# Editing a minibinder against the toxin RelE

The starting design is a 94-residue minibinder that lays its first and third helices against the addiction module toxin RelE, from the Microgenomates group. All structures and binding effects here are computed, not measured.

Target: MRLTILGSARKQLKGLPKFKQIIVSQKIRALTTGKQISNVETLSGYRSVYRVRVGDYRIVYKRTIDEVCVVVIGHRKEAYKLLERLLG

Starting design: GKEEEKRIMKAVKALKIVIEYVIKKYAERDLKDKKIKKEFKKEMRKYGKKVTKEHLKELRKHPGKIRKTSMRYLSKFLDKADGVIVKKIEKENQ

Structure prediction before any mutation:
């Protein structure tokens, strides 16, 4: 199964601490093996778009019959931290 | 009372601020095309208005759960943003 990581997702991956890069990269490669992956969600209203959790990170990817394309590696912690601070 | 309403409105303002922060951050982080950035921001601001309306209604029903409710509505917004950003990235590349 082919693996593509889009440029913005590659930048996001390289911006992680080294040990987090390893863990996230291992999860990305597992997406290509056809094994059952825990914590996978479909994105409502989007065909073939999925999200999987790895700690505080989320990998948003598109899957076709023979390709996994990683679009976003998201870290929501900053948004939650900002909201927490503004709530007081 | 007055203090409860102040806390509710503070939370509504807080969520609005974070939503705008996320919209700008996602557009700058993930998109290149100026027109597609504008489309993303417009679509997400429209959804953000819906989310903040629902957030306020829910806070008035359950004023003792401001923090939990506010985090839940931010999560709802972020989930939508993930889907929309993928769609805009695909449009940019095609």
């Amino acid at each position: 199964m082919r693996l593509t990581i889009l440029g913005s997702a590659r930048k996001q991956l390289k911006g992680l601490p080294k040990f987090k890069q390893i863990i996230v990269s291992q999860k990305i490669r597992a997406l290509t093996t056809g094994k059952q992956i825990s914590n996978v969600e479909t994105l409502s209203g989007y065909r073939s778009v999925y999200r999987v959790r790895v700690g505080d990170y989320r990998i948003v990817y598109k899957r076709t019959i023979d390709e996994v394309c990683v679009v976003v590696i998201g870290h929501r912690k900053e948004a939650y931290k900002l909201l927490e601070r503004l709530l007081g | 009372g007055k203090e409860e309403e102040k806390r509710i409105m503070k939370a509504v303002k807080a969520l609005k601020i974070v939503i705008e922060y996320v919209i700008k951050k996602y557009a700058e982080r993930d998109l290149k095309d100026k027109k597609i950035k504008k489309e993303f921001k417009k679509e997400m601001r429209k959804y953000g208005k819906k989310v903040t309306k629902e957030h306020l209604k829910e806070l008035r029903k359950h004023p003792g759960k401001i923090r939990k409710t506010s985090m839940r509505y931010l999560s709802k917004f972020l989930d939508k943003a993930d889907g929309v950003i993928v769609k805009k990235i695909e449009k940019e590349n095609q």

Helix 1 rests on target Leu82, Leu83 and Leu86. Helix 3 runs from that same target helix, past target Arg76, onto strands bearing target Arg51 and Lys62. Each candidate edits the working design, the best so far.

## Aspartate 30 to tyrosine, lysine 68 to glutamate, lysine 88 to tyrosine

Problem: Binder Asp30 hydrogen-bonds to target Gln12; neither lysine has a steady partner. What do these edits do?

Solution: Computed binding goes up, and all three carry forward. Tyr30 meets target Gln12 and Val72 and hydrogen-bonds to target Ile73's backbone, making it the likeliest contributor, though it is not tested alone.

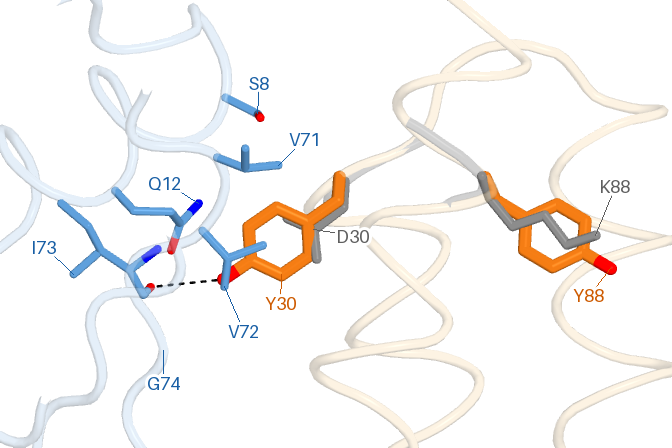
Aspartate 30 and lysine 88 to tyrosine (old gray, new orange), with target Gln12 and Val72 (blue). Dashes in these pictures mark polar contacts in a single prediction; a bond that most other predictions lack is treated as absent in the text.

## Glycine 1 to serine, threonine 52 to alanine, threonine 69 to leucine, tyrosine 73 to leucine

Problem: None of these binder residues steadily touches RelE. Does replacing them matter?

Solution: Computed binding holds level, so the working design stands. The replacements also stay off the interface.

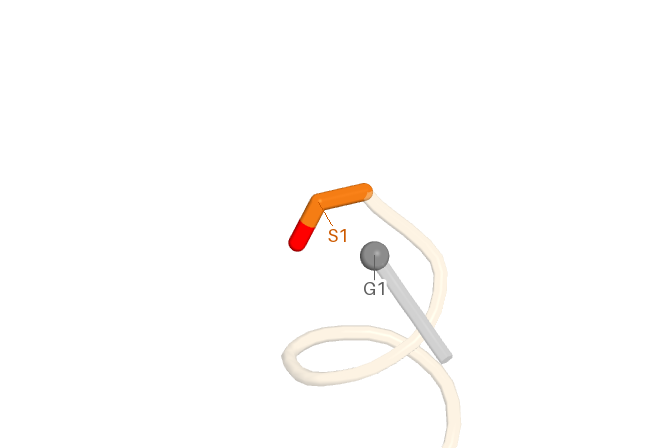
Glycine 1 to serine, with no target residue nearby.

## Leucine 78 to glutamine

Problem: Binder Leu78 lies against target Arg76 and Tyr80, with a backbone hydrogen bond to the arginine. How does glutamine compare?

Solution: Computed binding barely moves, and leucine stays. Gln78 loses target Tyr80 but keeps the arginine contacts, suggesting that this tyrosine packing is dispensable.

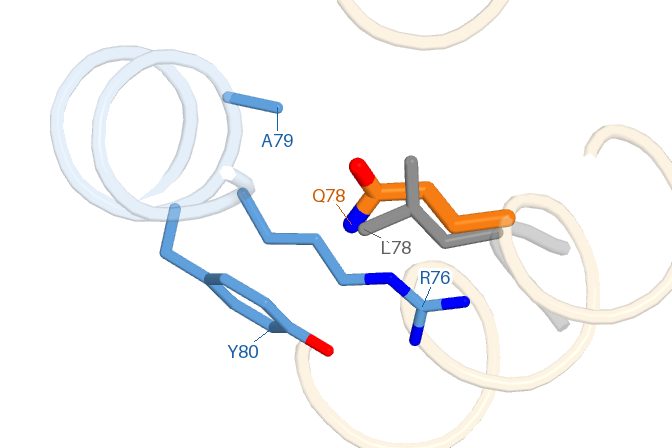
Leucine 78 to glutamine, with target Arg76 and Tyr80.

## Tyrosine 21 to asparagine, arginine 72 to lysine, valine 84 to phenylalanine, glutamate 90 to aspartate

Problem: Binder Tyr21 touches target Leu82, Val84 grazes target Tyr46, Glu90 pairs with target Lys62, and Arg72 is unengaged. What follows?

Solution: Computed binding is about the same; nothing is kept. The replacements have the same partners, with Asp90 preserving the salt bridge.

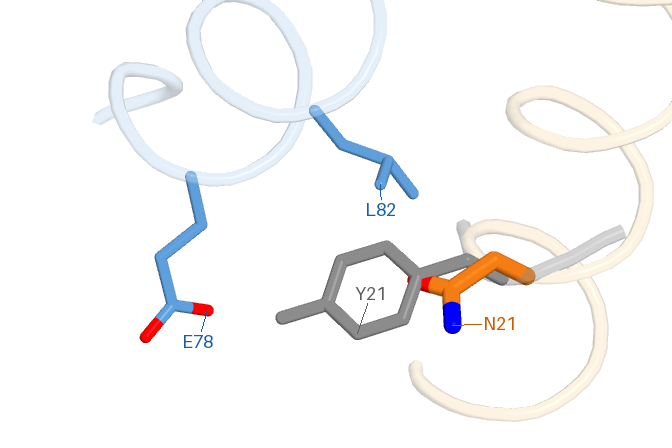
Tyrosine 21 to asparagine, with target Glu78 and Leu82.

## Valine 18 to isoleucine, tyrosine 21 to asparagine, glycine 83 to isoleucine

Problem: Binder Val18 and Tyr21 sit around target Leu82, while Gly83 skims target Leu43 and Tyr46. How does this candidate fare?

Solution: It leaves computed binding level and is set aside. Ile83 settles against target Leu43 and Tyr46, Ile18 trades target Ala79 for Leu86, and Asn21 nearly loses contact. Gains and losses may cancel.

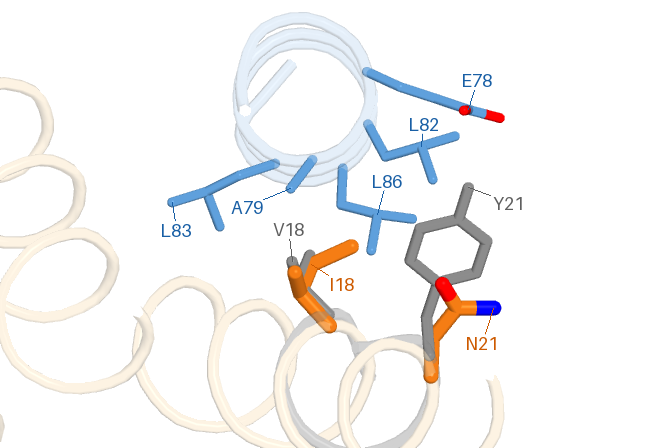
Valine 18 to isoleucine and tyrosine 21 to asparagine, with target Leu82.

## Isoleucine 17 to tryptophan, valine 22 to phenylalanine, serine 70 to asparagine, aspartate 79 to glutamine

Problem: Binder Ile17 touches target Leu86, Val22 grazes target Ala79, Ser70 meets target Leu87, and Asp79 bridges target Arg51 and Arg76. What happens?

Solution: Computed binding goes down, and the edits are dropped. The aromatics add packing, but neutral Gln79 forfeits both salt bridges, a plausible cause.

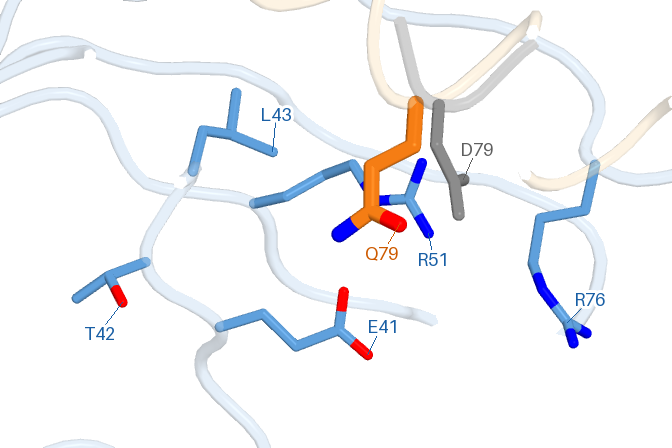
Aspartate 79 to glutamine, with target Arg51 and Arg76.

## Alanine 11 to tyrosine, alanine 14 to threonine, glutamate 90 to aspartate

Problem: Binder Ala11 brushes target Leu87, Ala14 touches target Leu86, and Glu90 pairs with target Lys62. Does resizing them matter?

Solution: Computed binding hardly shifts, so none is adopted. Tyr11 and Thr14 cover more of the target's leucines without evident benefit, and Asp90 retains the bridge.

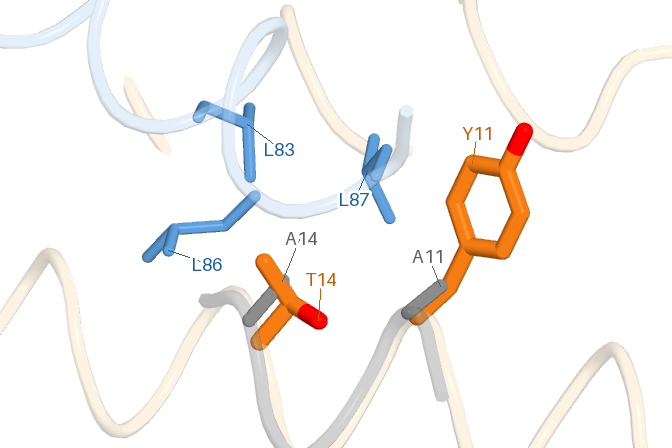
Alanine 11 to tyrosine and alanine 14 to threonine, with target Leu86 and Leu87.

## Serine 75 to methionine

Problem: Binder Ser75 hydrogen-bonds to target Tyr80. What does methionine change?

Solution: Computed binding stays level, and serine remains. Met75 only grazes target Arg76 and Tyr80, so the hydrogen bond seems to contribute little.

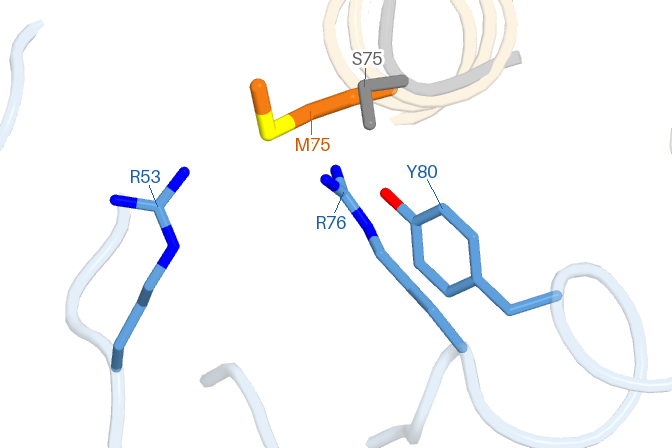
Serine 75 to methionine, with target Arg76 and Tyr80.

## Isoleucine 17 to valine, leucine 78 to isoleucine, glutamate 90 to arginine

Problem: Binder Ile17 contacts target Leu86, Leu78 contacts target Arg76 and Tyr80, and Glu90 bridges to target Lys62. What results?

Solution: The candidate is discarded as computed binding goes down. Arg90 puts positive charge beside target Lys62, and target Arg76 loses its bonds to binder positions 78, 79 and 82. Either could be responsible.

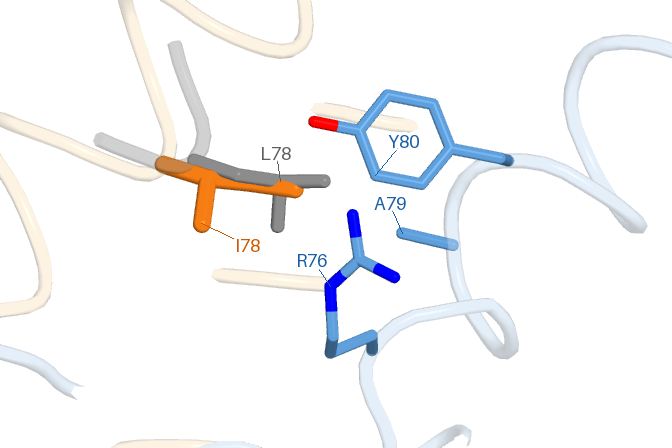
Leucine 78 to isoleucine, with target Arg76 and Tyr80.

## Serine 75 to phenylalanine, aspartate 79 to tryptophan, valine 86 to tryptophan

Problem: Along helix 3, Ser75 bonds to target Tyr80, Asp79 bridges target Arg51 and Arg76, and Val86 touches target Val49 and Val71. How do aromatics fare?

Solution: Computed binding goes down sharply; none is kept. Trp79 loses both bridges, Phe75 makes only glancing contact, and Trp86 reaches target Lys62. Lost charge pairing and excess bulk may both contribute.

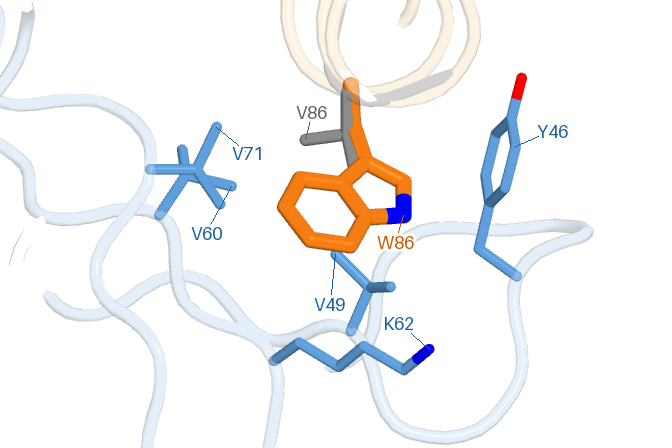
Valine 86 to tryptophan, with target Val49, Lys62 and Val71.

## Glycine 83 to phenylalanine

Problem: Binder Gly83 scarcely reaches target Leu43 and Tyr46. What does a ring do here?

Solution: Computed binding goes up, and Phe83 joins the working design. It nestles among target Thr42, Leu43, Tyr46, Val49 and Arg51, probably filling a largely hydrophobic patch that isoleucine only partly covers.

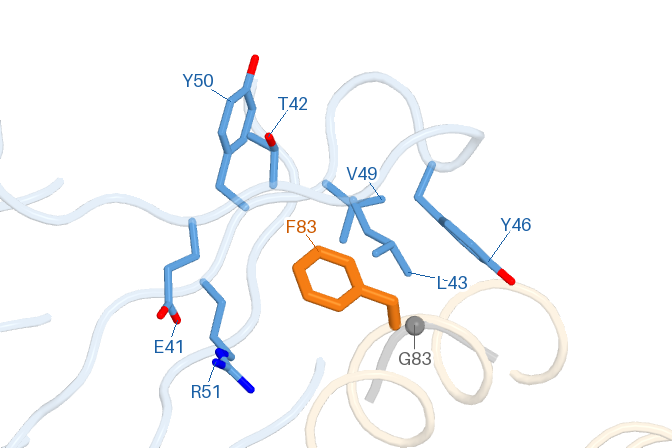
Glycine 83 to phenylalanine, with target Leu43, Tyr46 and Val49.

## Glutamate 90 to arginine

Problem: Binder Glu90 forms a salt bridge with target Lys62. What does reversing this charge alone do?

Solution: Computed binding goes down, so glutamate stays. Arg90 still touches the lysine, likely replacing attraction with repulsion.

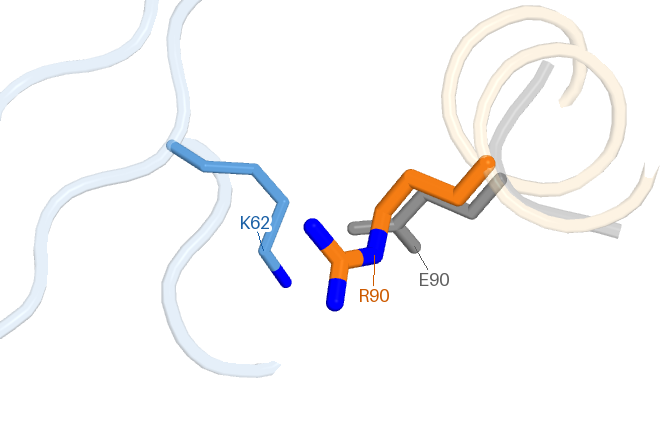
Glutamate 90 to arginine, with target Lys62.

## Aspartate 82 to valine

Problem: Binder Asp82 bridges target Arg51 and Arg76 and touches target Val60. How does valine compare?

Solution: With valine, computed binding goes down, and the edit is dropped. Only the contact with target Val60 survives, suggesting that this basic patch needs an acid.

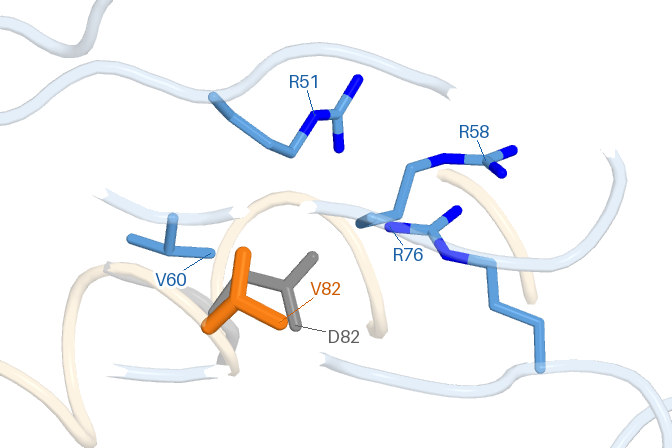
Aspartate 82 to valine, with target Arg51, Val60 and Arg76.

## Alanine 14 to tryptophan, valine 22 to isoleucine, leucine 74 to valine, serine 75 to glutamine

Problem: Binder Ala14 touches target Leu86, Val22 grazes target Ala79, Leu74 spans target Ala79, Tyr80 and Leu83, and Ser75 bonds to that tyrosine. What follows?

Solution: Computed binding goes down steeply; nothing carries forward. Trp14 and Gln75 add hydrogen bonds, but Val74 loses target Ala79, and binder Ile17 and Ser70 lose their leucine contacts. Tryptophan's bulk or valine's shorter reach may unsettle the helices.

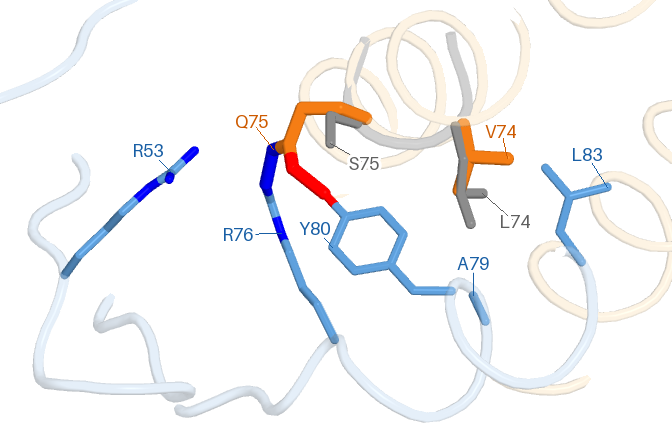
Leucine 74 to valine and serine 75 to glutamine, with target Ala79 and Tyr80.

## Valine 18 to threonine

Problem: Binder Val18 rests on target Ala79, Leu82 and Leu83. Does a hydroxyl matter?

Solution: Computed binding is essentially unchanged, and valine stays. Thr18 keeps the same partners, probably because its shape resembles valine's.

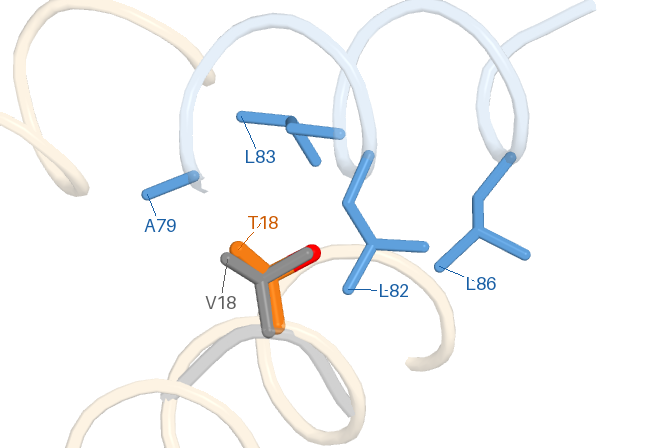
Valine 18 to threonine, with target Ala79, Leu82 and Leu83.

## Arginine 29 to valine

Problem: Binder Arg29 touches and hydrogen-bonds to target Gln12. What does shortening it do?

Solution: Computed binding holds steady, and arginine remains. Val29 keeps the contact without the bond, which appears expendable.

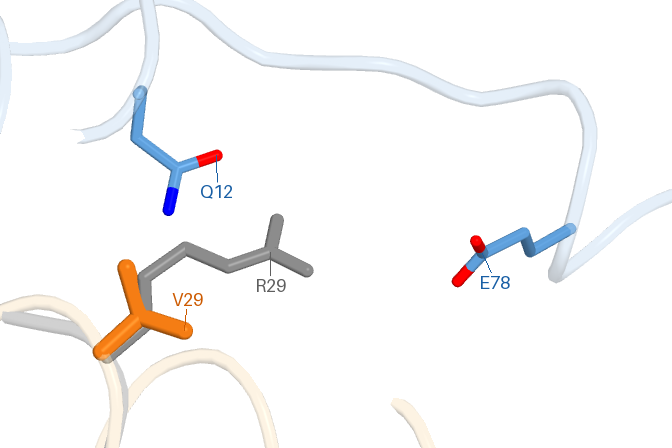
Arginine 29 to valine, with target Gln12 and Glu78.

## Alanine 27 to serine, lysine 65 to glutamate, phenylalanine 83 to glycine

Problem: Binder Ala27 and Lys65 lack steady partners; Phe83 covers the patch around target Leu43. What happens?

Solution: Computed binding goes down, and the working design stands. Ser27 and Glu65 remain unengaged while Gly83 vacates the patch, pointing to the missing ring.

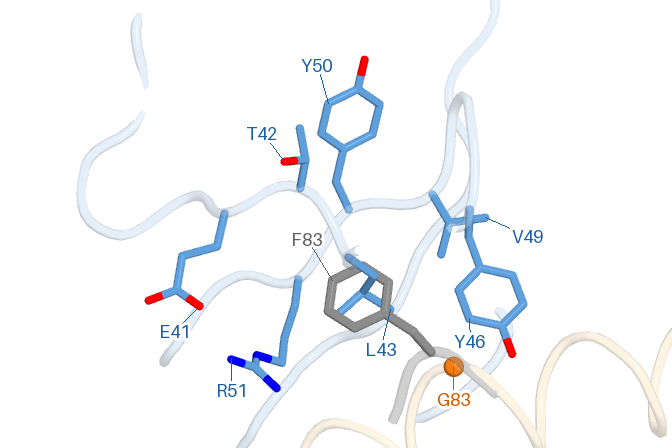
Phenylalanine 83 to glycine, with target Leu43, Tyr46 and Val49.

## Lysine 16 to glutamate, valine 18 to threonine, leucine 78 to glutamine, aspartate 79 to glutamate

Problem: Binder Lys16 is unengaged, Val18 sits around target Leu83, Leu78 touches target Arg76 and Tyr80, and Asp79 bridges target Arg51 and Arg76. How does this combination fare?

Solution: Computed binding goes up, and all four are kept. Gln78 bonds to target Arg76's backbone, and binder Tyr26 and Arg29 engage target Arg58 and Glu78, respectively. Yet Glu16 stays unengaged, Thr18 packs less, and Glu79 loses its bridges and approaches like-charged target Glu41. The contacts do not clearly explain the gain.

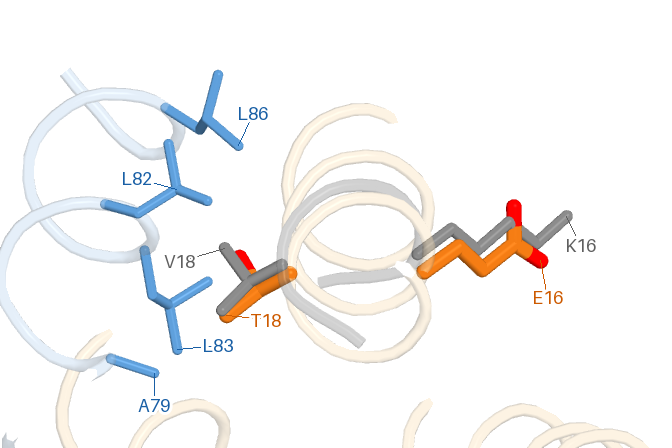
Valine 18 to threonine and lysine 16 to glutamate, with target Leu82 and Leu83.

## The final design and what RelE wants

This candidate is the best overall, with computed binding far above the start.

Final design: GKEEEKRIMKAVKALEITIEYVIKKYAERYLKDKKIKKEFKKEMRKYGKKVTKEHLKELRKHPGKIRETSMRYLSKFQEKADFVIVKYIEKENQ

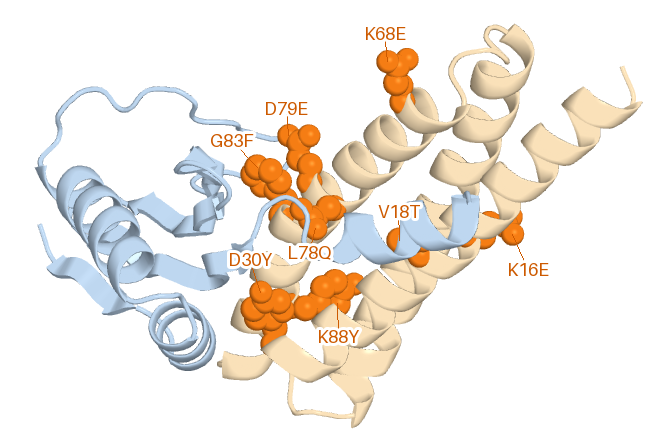
The final complex, with target pale blue, binder pale orange and changed side chains as orange spheres.

The predictions favor phenylalanine at binder position 83, against target Leu43, Tyr46 and Val49, and acids at binder positions 82 and 90, facing target Arg51 and Lys62. Single edits support all three. Binder Tyr30 probably helps too, while binder Ala14, Ile17, Met71, Leu74 and Val86 supply hydrophobic packing. Binder positions 18 and 78 tolerate threonine and glutamine, respectively.

The predictions disfavor arginine at binder position 90, valine at 82 and glycine at 83. Combined edits warn, less certainly, against removing the acid at 79, shortening Leu74, or placing tryptophan at 14 or 86.